# Side-chain replacements in a minibinder for a COG4315 family lipoprotein

A binder that covers a surface of mixed chemistry must bury its nonpolar patches without leaving nearby polar groups short of partners. The site considered here, on a COG4315 family predicted lipoprotein from Cytophagales, poses this problem: aromatic, aliphatic and charged side chains lie close together on short helices and loops. All structures and effects described below are computed, not measured.

Target sequence, possibly one domain of the protein: MGKTLYGFKNDKFNKNNYTNQNAAHDAVWPIYETDQIVVPSTLDKNNFGSITLFGKKQLTYKGWPLYYFDQDGNTRGANKGISFPRAGVWPVVNKDIAAAPQ

Starting design, a minibinder of 85 residues: QSERAVRRFLRRARALVVELLAETRGERPSRREADRYFREAMRNLRRLLRAMGLDLSSEASEADLEAMFRRMLRAMLEQRRRAAQ

Modelled complex:
């Protein structure tokens, strides 16, 4: 089972509105970099894309820029970001998620 | 209740700054140094919360705020360590 992937409620289709290159800020929800990383088989591969962000490539799903939650990395299968800091701020990305808004 | 929780968190955050600075440097920081790092780390935390439409009085648990602050502080200290070289 791979790491849980999240979107950010304030993002738009193929637009990252969270990451700002401040190390403290960006470390809490790191971007999911590049399509060379093996993605969970539970997502539809036809819905992946990417965006370029500060010289890095971030994977997207249905236009949602994808993130990890740093605290999940200490617990296998963890999804602590569902309610952190509040439900709905960082929705879990699943196969049937609605596309990110334009 | 949230005001009391915020005061508890602020006390723990100050303690965390001292702990992490001492751990990183191998010696206890001065009061002035700890206060400077606390203010900067707190600025970063408030900025992060604001990006999510929140503040310290929001419904995040003390444990979650502490974990987030610790991660942010480690990243901040690592960045400063690299910049000093």

The binder meets the target mainly through its second and third helices. Each mutant is made from, and compared with, the best design so far, called the template. Replacements always refer to the binder.

## Leu48Met/Ala60Lys/Met68Phe

Versus the starting template, Leu48Met/Ala60Lys/Met68Phe is predicted to bind worse. In helix 2, Leu48 lies against the target's Tyr18, His25 and Val28, and methionine keeps only the last two. In helix 3, Phe68 retains the contacts of Met68 with target Val28 and Phe84, while loop residue 60 loses a marginal contact with target Pro85. Binder Ala51 picks up Tyr18, but binder Arg71 and Met72 leave target Ala27 and Val28, respectively. Looser packing around the target helix may explain the loss, though no single replacement can be blamed.

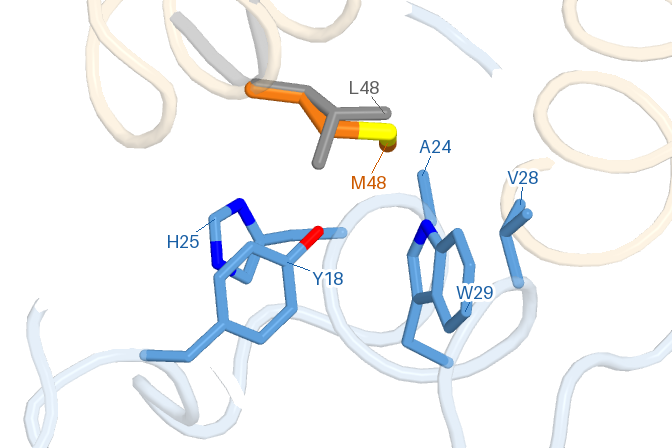
Leu48Met beside target Tyr18, His25 and Val28, with the old side chain in gray, the new in orange and target residues in blue. Here and below, any dashes link polar atoms that lie close in one sampled model; some don't hold up in repeat predictions, and the text doesn't count them.

## Met52Glu

If Met52Glu is introduced, the predicted verdict for binding is a large improvement. Met52, in helix 2, rests among the target's Phe8, Trp29, Pro85, Val89 and Trp90. Glutamate gives up the aromatic contacts but keeps Pro85 and Val89, forms a salt bridge with target Lys9 and makes a backbone hydrogen bond to target Arg86. The binder shifts, bringing its Met68 against target Phe69 and parting its Leu48 from target His25. Glutamate probably suits this spot because its methylene groups cover nonpolar surface while its carboxylate reaches the lysine. This mutant becomes the template.

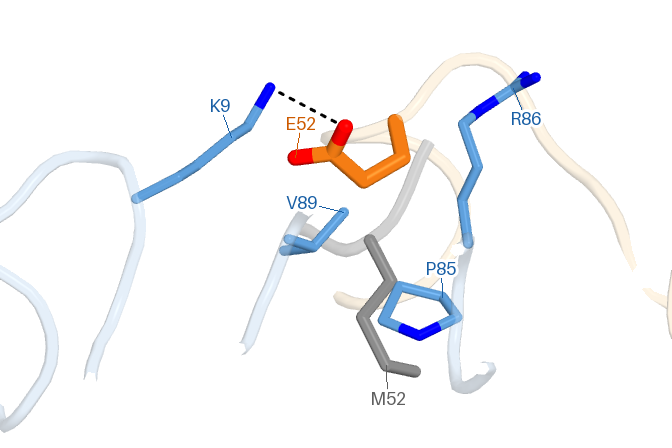
Met52Glu with target Lys9, Pro85, Arg86 and Val89, the old binder superposed on the new pose.

## Gln1Met

Consider Gln1Met. Relative to the template, the predicted affinity is raised. Neither residue at the binder's N-terminus makes a lasting contact with the target, so the contacts do not explain the gain. Met1 is carried forward.

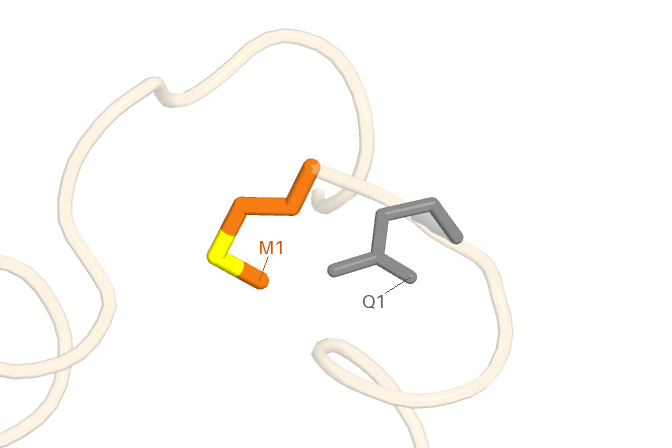
Gln1Met, the old binder superposed on the new pose, with no target residue near enough to draw.

## Asn44His/Asp64Ser/Met72Tyr

Versus the template, Asn44His/Asp64Ser/Met72Tyr is predicted to bind far worse, and the complex cannot be placed reliably. In the template, Asn44 of helix 2 hydrogen-bonds to target Asn22, and Met72 of helix 3 covers target Ala24 and Val28; binder Asp64 is peripheral. Rigid rings at 44 and 72 may crowd the target helix, but their effects are not separated.

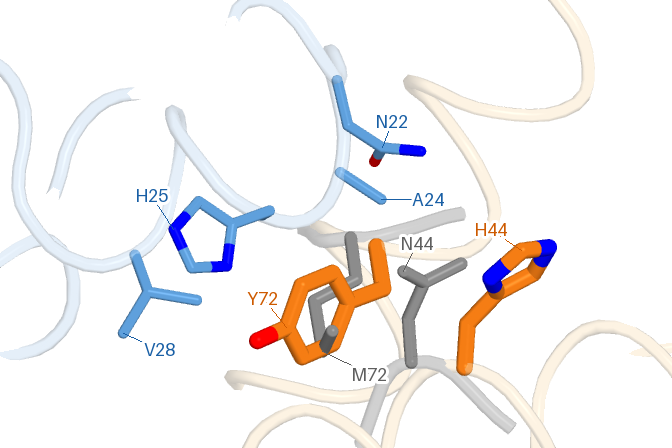
Met72Tyr and Asn44His near target Asn22, Ala24, His25 and Val28.

## Leu48Ser/Ser58Asp/Asp64Ser

If Leu48Ser/Ser58Asp/Asp64Ser is introduced, the expected result is severely impaired binding, with no dependable binding mode. Binder loop residue 58 lies off the interface and Asp64 only grazes it. Suspicion therefore falls on position 48, where a small, polar serine could hardly cover target Tyr18 and Val28 as leucine does.

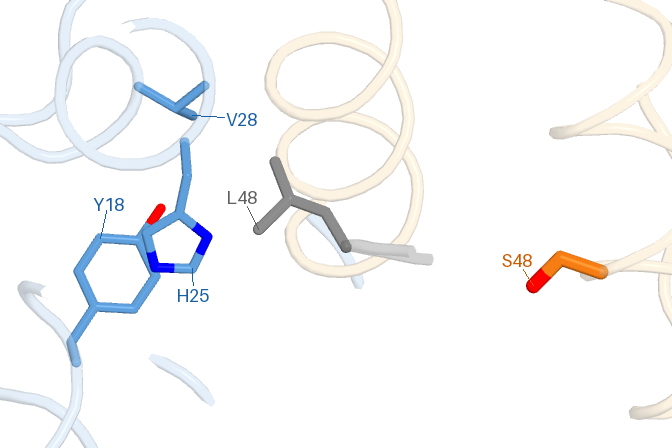
Leu48Ser with target Tyr18, His25 and Val28, the mutant superposed on the template pose.

## Ala51Ile/Asp64Ser/Arg71Pro

Consider Ala51Ile/Asp64Ser/Arg71Pro. Relative to the template, the modelled affinity is greatly lowered. Ile51 and Ser64 gain contacts with target Phe8 and Phe84, respectively. Pro71 still touches target Asp70, but lacks the arginine's salt bridge to it and its contact with target Ala27. Binder Leu49 and Glu59 also lose Phe84, and Glu52 loses target Pro85. Proline has no amide hydrogen and may distort helix 3, although the other replacements could contribute.

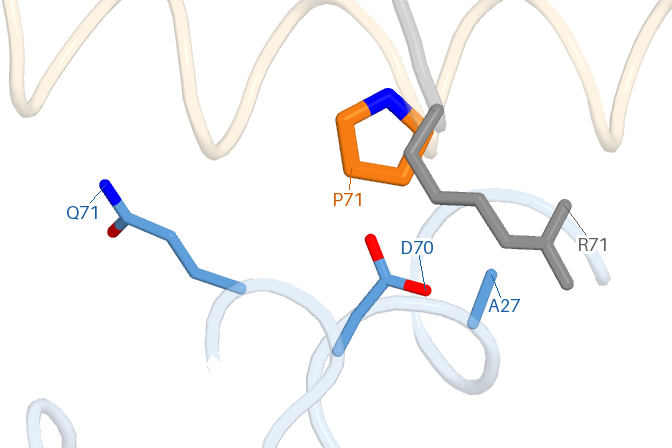
Arg71Pro beside target Ala27, Asp70 and Gln71.

## Leu54Met/Met68Lys/Ala75Gly

Versus the template, Leu54Met/Met68Lys/Ala75Gly is computed to bind far worse, and its position on the target is uncertain. Loop residue Leu54 ordinarily meets target Pro85 and Arg86, Met68 sits among target Val28, Phe69, Gln71 and Phe84, and Ala75 faces target Ala23. Lysine would bring a charge into a largely nonpolar pocket, and glycine tends to weaken helices; either could matter.

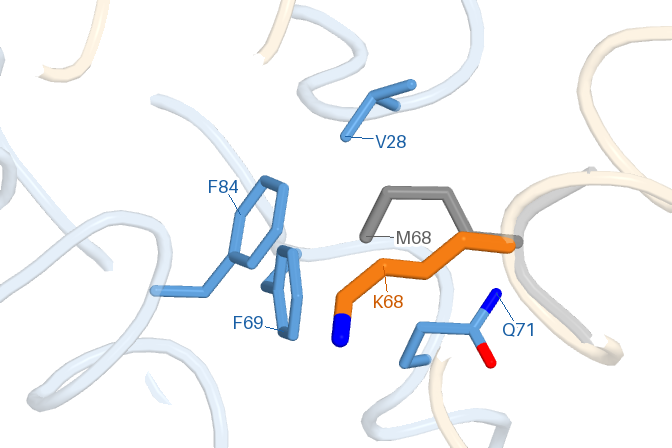
Met68Lys with target Val28, Phe69, Gln71 and Phe84, the mutant superposed on the template pose.

## Ser58Asp

If Ser58Asp is introduced alone, the predicted verdict is essentially no change. Neither side chain at this loop position engages the target, and the template keeps serine. This suggests that the loss with Leu48Ser/Ser58Asp/Asp64Ser arose from its other replacements.

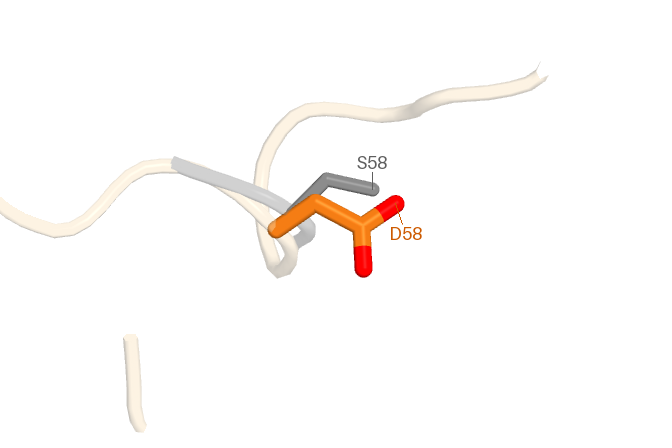
Ser58Asp, with no target residue near enough to draw.

## Met68Pro

Consider Met68Pro. Relative to the template, the expected affinity falls sharply, and no credible arrangement of the complex emerges. Proline probably both disturbs helix 3 and fails to fill the space that methionine occupies between target Val28 and Phe84.

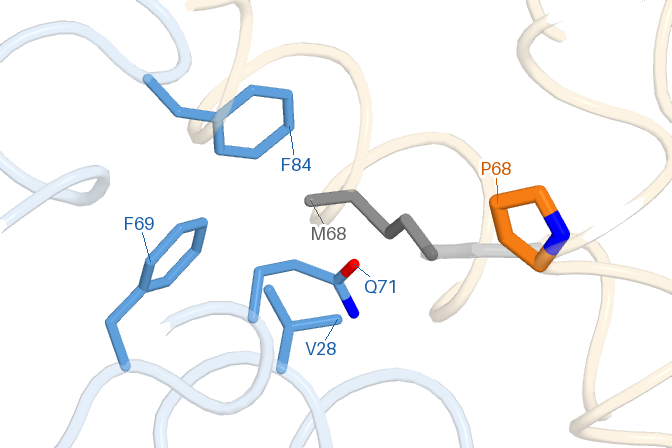
Met68Pro with target Val28, Phe69, Gln71 and Phe84, the mutant superposed on the template pose.

## Glu52Thr/Ala67Tyr/Gln79Asn

Versus the template, Glu52Thr/Ala67Tyr/Gln79Asn is predicted to bind far worse, without a well-defined pose. Threonine cannot reproduce the salt bridge to target Lys9. In helix 3, asparagine may be too short for the hydrogen bonds that Gln79 makes to the backbone of target Gln21 and Ala23, and tyrosine adds bulk where Ala67 just brushes target Gln71. The share of each is unknown.

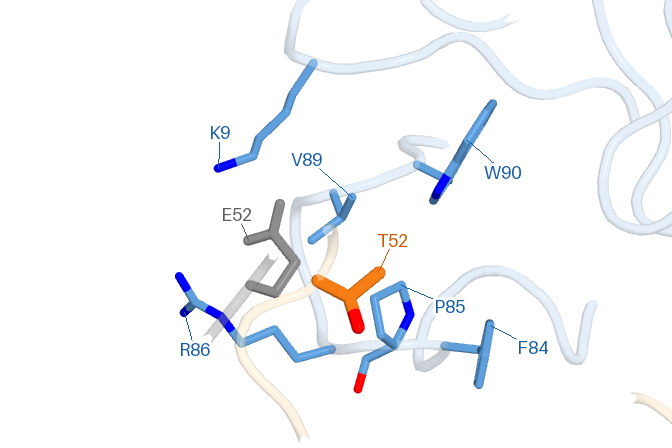
Glu52Thr with target Lys9, Pro85, Arg86 and Val89, the mutant superposed on the template pose.

## Ala75Phe

If Ala75Phe is introduced, the computed verdict is a large impairment, and the binder has no reliable placement. Ala75 lies directly against target Ala23. Such an alanine pair lets helices approach closely, and there is probably no room for a phenyl ring.

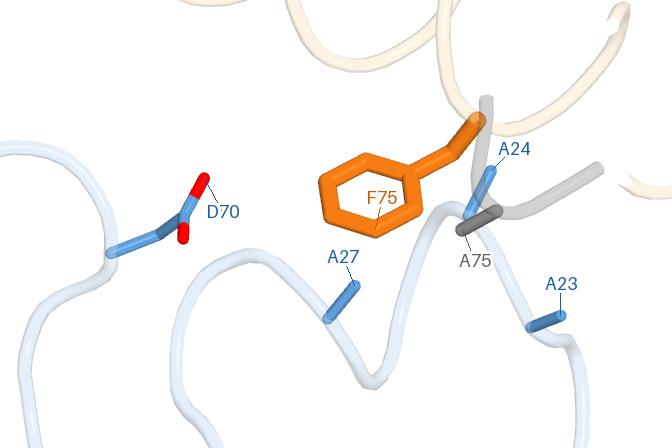
Ala75Phe near target Ala23, Ala24, Ala27 and Asp70.

## Met68Leu/Arg71Ala/Met76Gln

Consider Met68Leu/Arg71Ala/Met76Gln, all in helix 3. Relative to the template, the predicted affinity is raised. Leu68 keeps target Val28, Gln71 and Phe84 but not Phe69, and binder Leu48 now also reaches Phe84. Ala71 gives up the salt bridge to target Asp70, while position 76 stays marginal. Closer aliphatic packing around Phe84 may account for the gain, though no replacement is tested alone. The Asp70 salt bridge is evidently dispensable in this combination, and all three replacements enter the template.

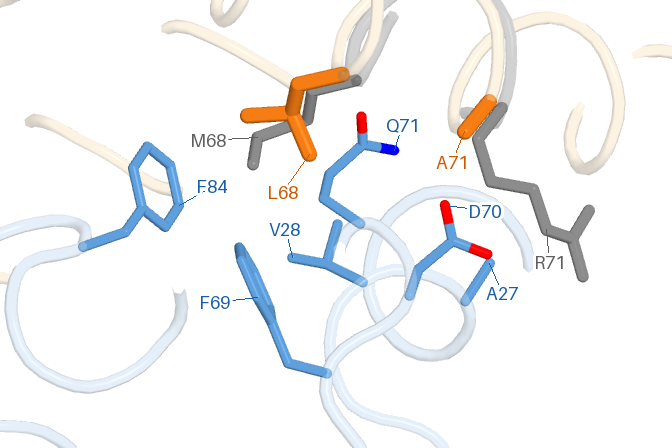
Met68Leu and Arg71Ala with target Val28, Asp70, Gln71 and Phe84.

## Gln79Lys

Versus the new template, Gln79Lys is expected to bind worse. Lysine still touches target Ala23 and hydrogen-bonds to the backbone of target Gln21, but the bond to the Ala23 backbone disappears. Binder Gln76 settles against target Ala24, while binder Leu48 loses target Phe84. Glutamine's amide, which can both donate and accept hydrogen bonds, seems the better match for this stretch of backbone.

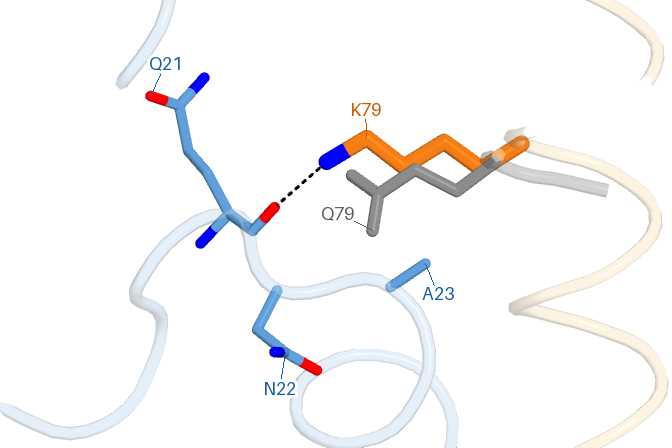
Gln79Lys beside target Gln21, Asn22 and Ala23.

## Leu48Tyr/Glu52Asp/Gln79Glu

If Leu48Tyr/Glu52Asp/Gln79Glu is introduced, binding is predicted to be greatly impaired. Tyr48 gains target His25 and a hydrogen bond to target Trp29, but leaves target Phe84. The shorter Asp52 forms its salt bridge with target Arg86 instead of Lys9 and loses target Val89. Glu79, lacking an amide donor, makes neither backbone hydrogen bond, and the bond from binder Asn44 to target Asn22 also goes. The new polar contacts apparently cannot offset these combined losses.

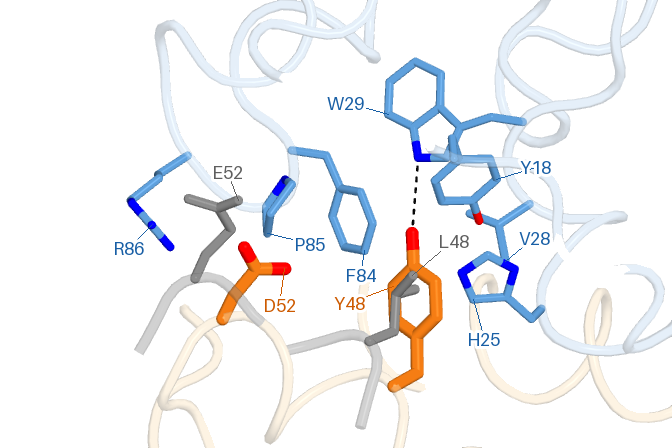
Leu48Tyr and Glu52Asp with target Tyr18, His25, Trp29, Phe84, Pro85 and Arg86.

## Leu49Tyr/Glu52Arg/Gln76Asn

Consider Leu49Tyr/Glu52Arg/Gln76Asn. Relative to the template, the modelled affinity is much lower, and the pose is unresolved. Arginine would put a positive charge near target Lys9 and Arg86, and tyrosine enlarges a helix 2 residue that already meets target Phe84. Since Gln76 is peripheral, these two are the likelier causes.

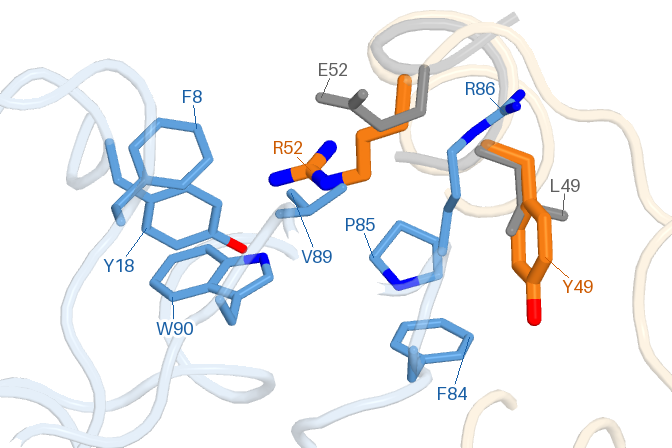
Glu52Arg and Leu49Tyr with target Phe84, Pro85, Arg86 and Val89, the mutant superposed on the template pose.

## Glu52Val

Versus the template, Glu52Val is predicted to bind far worse. Valine keeps target Pro85 and Val89 and adds target Phe8 and Trp90, but both the Lys9 salt bridge and the Arg86 hydrogen bond vanish. Binder Leu48 loses target Tyr18, and both Leu48 and Leu49 lose target Phe84, which binder Asp64 now touches. The glutamate thus seems to help position helix 2.

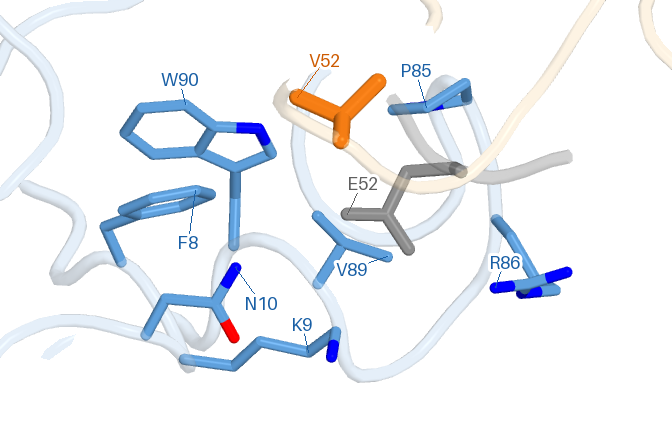
Glu52Val among target Phe8, Lys9, Pro85, Arg86, Val89 and Trp90.

## Glu52Leu

If Glu52Leu is introduced, the computed outcome is a large loss of binding. Leucine contacts target Phe8, Pro85 and Trp90, forfeits the polar interactions and produces the same changes elsewhere as valine. Methionine, valine and leucine all reach the aromatic residues and all fare much worse than glutamate, which suggests that polar pairing matters more here than added hydrophobic contact.

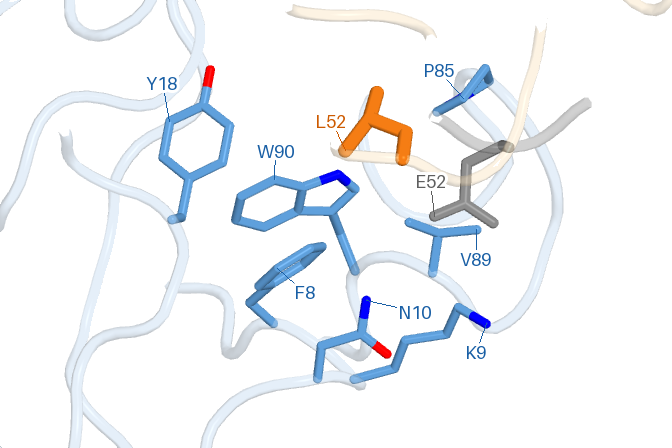
Glu52Leu among target Phe8, Lys9, Pro85, Val89 and Trp90.

## What the target asks of a binder

The best design carries Gln1Met/Met52Glu/Met68Leu/Arg71Ala/Met76Gln. It is predicted to bind far better than the starting design, through a confidently modelled interface.

Final sequence: MSERAVRRFLRRARALVVELLAETRGERPSRREADRYFREAMRNLRRLLRAEGLDLSSEASEADLEALFRAMLRAQLEQRRRAAQ

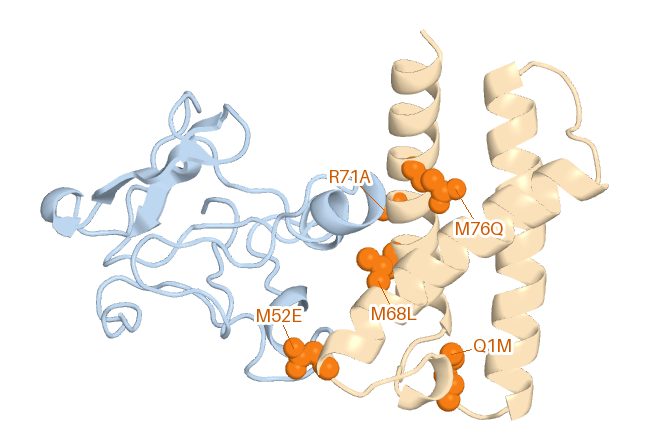
The final complex, with the target in pale blue, the binder in pale orange and side chains that differ from the start as orange spheres.

The predictions most clearly favor glutamate at binder position 52, where it pairs with target Lys9 and lies along Pro85 and Val89. They also favor an aliphatic cluster around target Val28 and Phe84, supplied by binder Leu48, Leu49, Leu68 and Met72 and flanked by Leu54 on target Pro85, although most evidence for it comes from combined replacements. At the edge, they favor a small residue at 75 opposite target Ala23 and glutamine at 79 for the target backbone, with binder Asn44 bonding to target Asn22. A salt bridge to target Asp70 appears optional, position 58 tolerates aspartate, and the benefit of Met1 remains unexplained.

The predictions argue against hydrophobic residues at 52, bulk at 75, lysine at 79 and proline within helix 3. Less directly, they discourage shorter or positively charged side chains at 52, and polar or aromatic residues within the aliphatic cluster.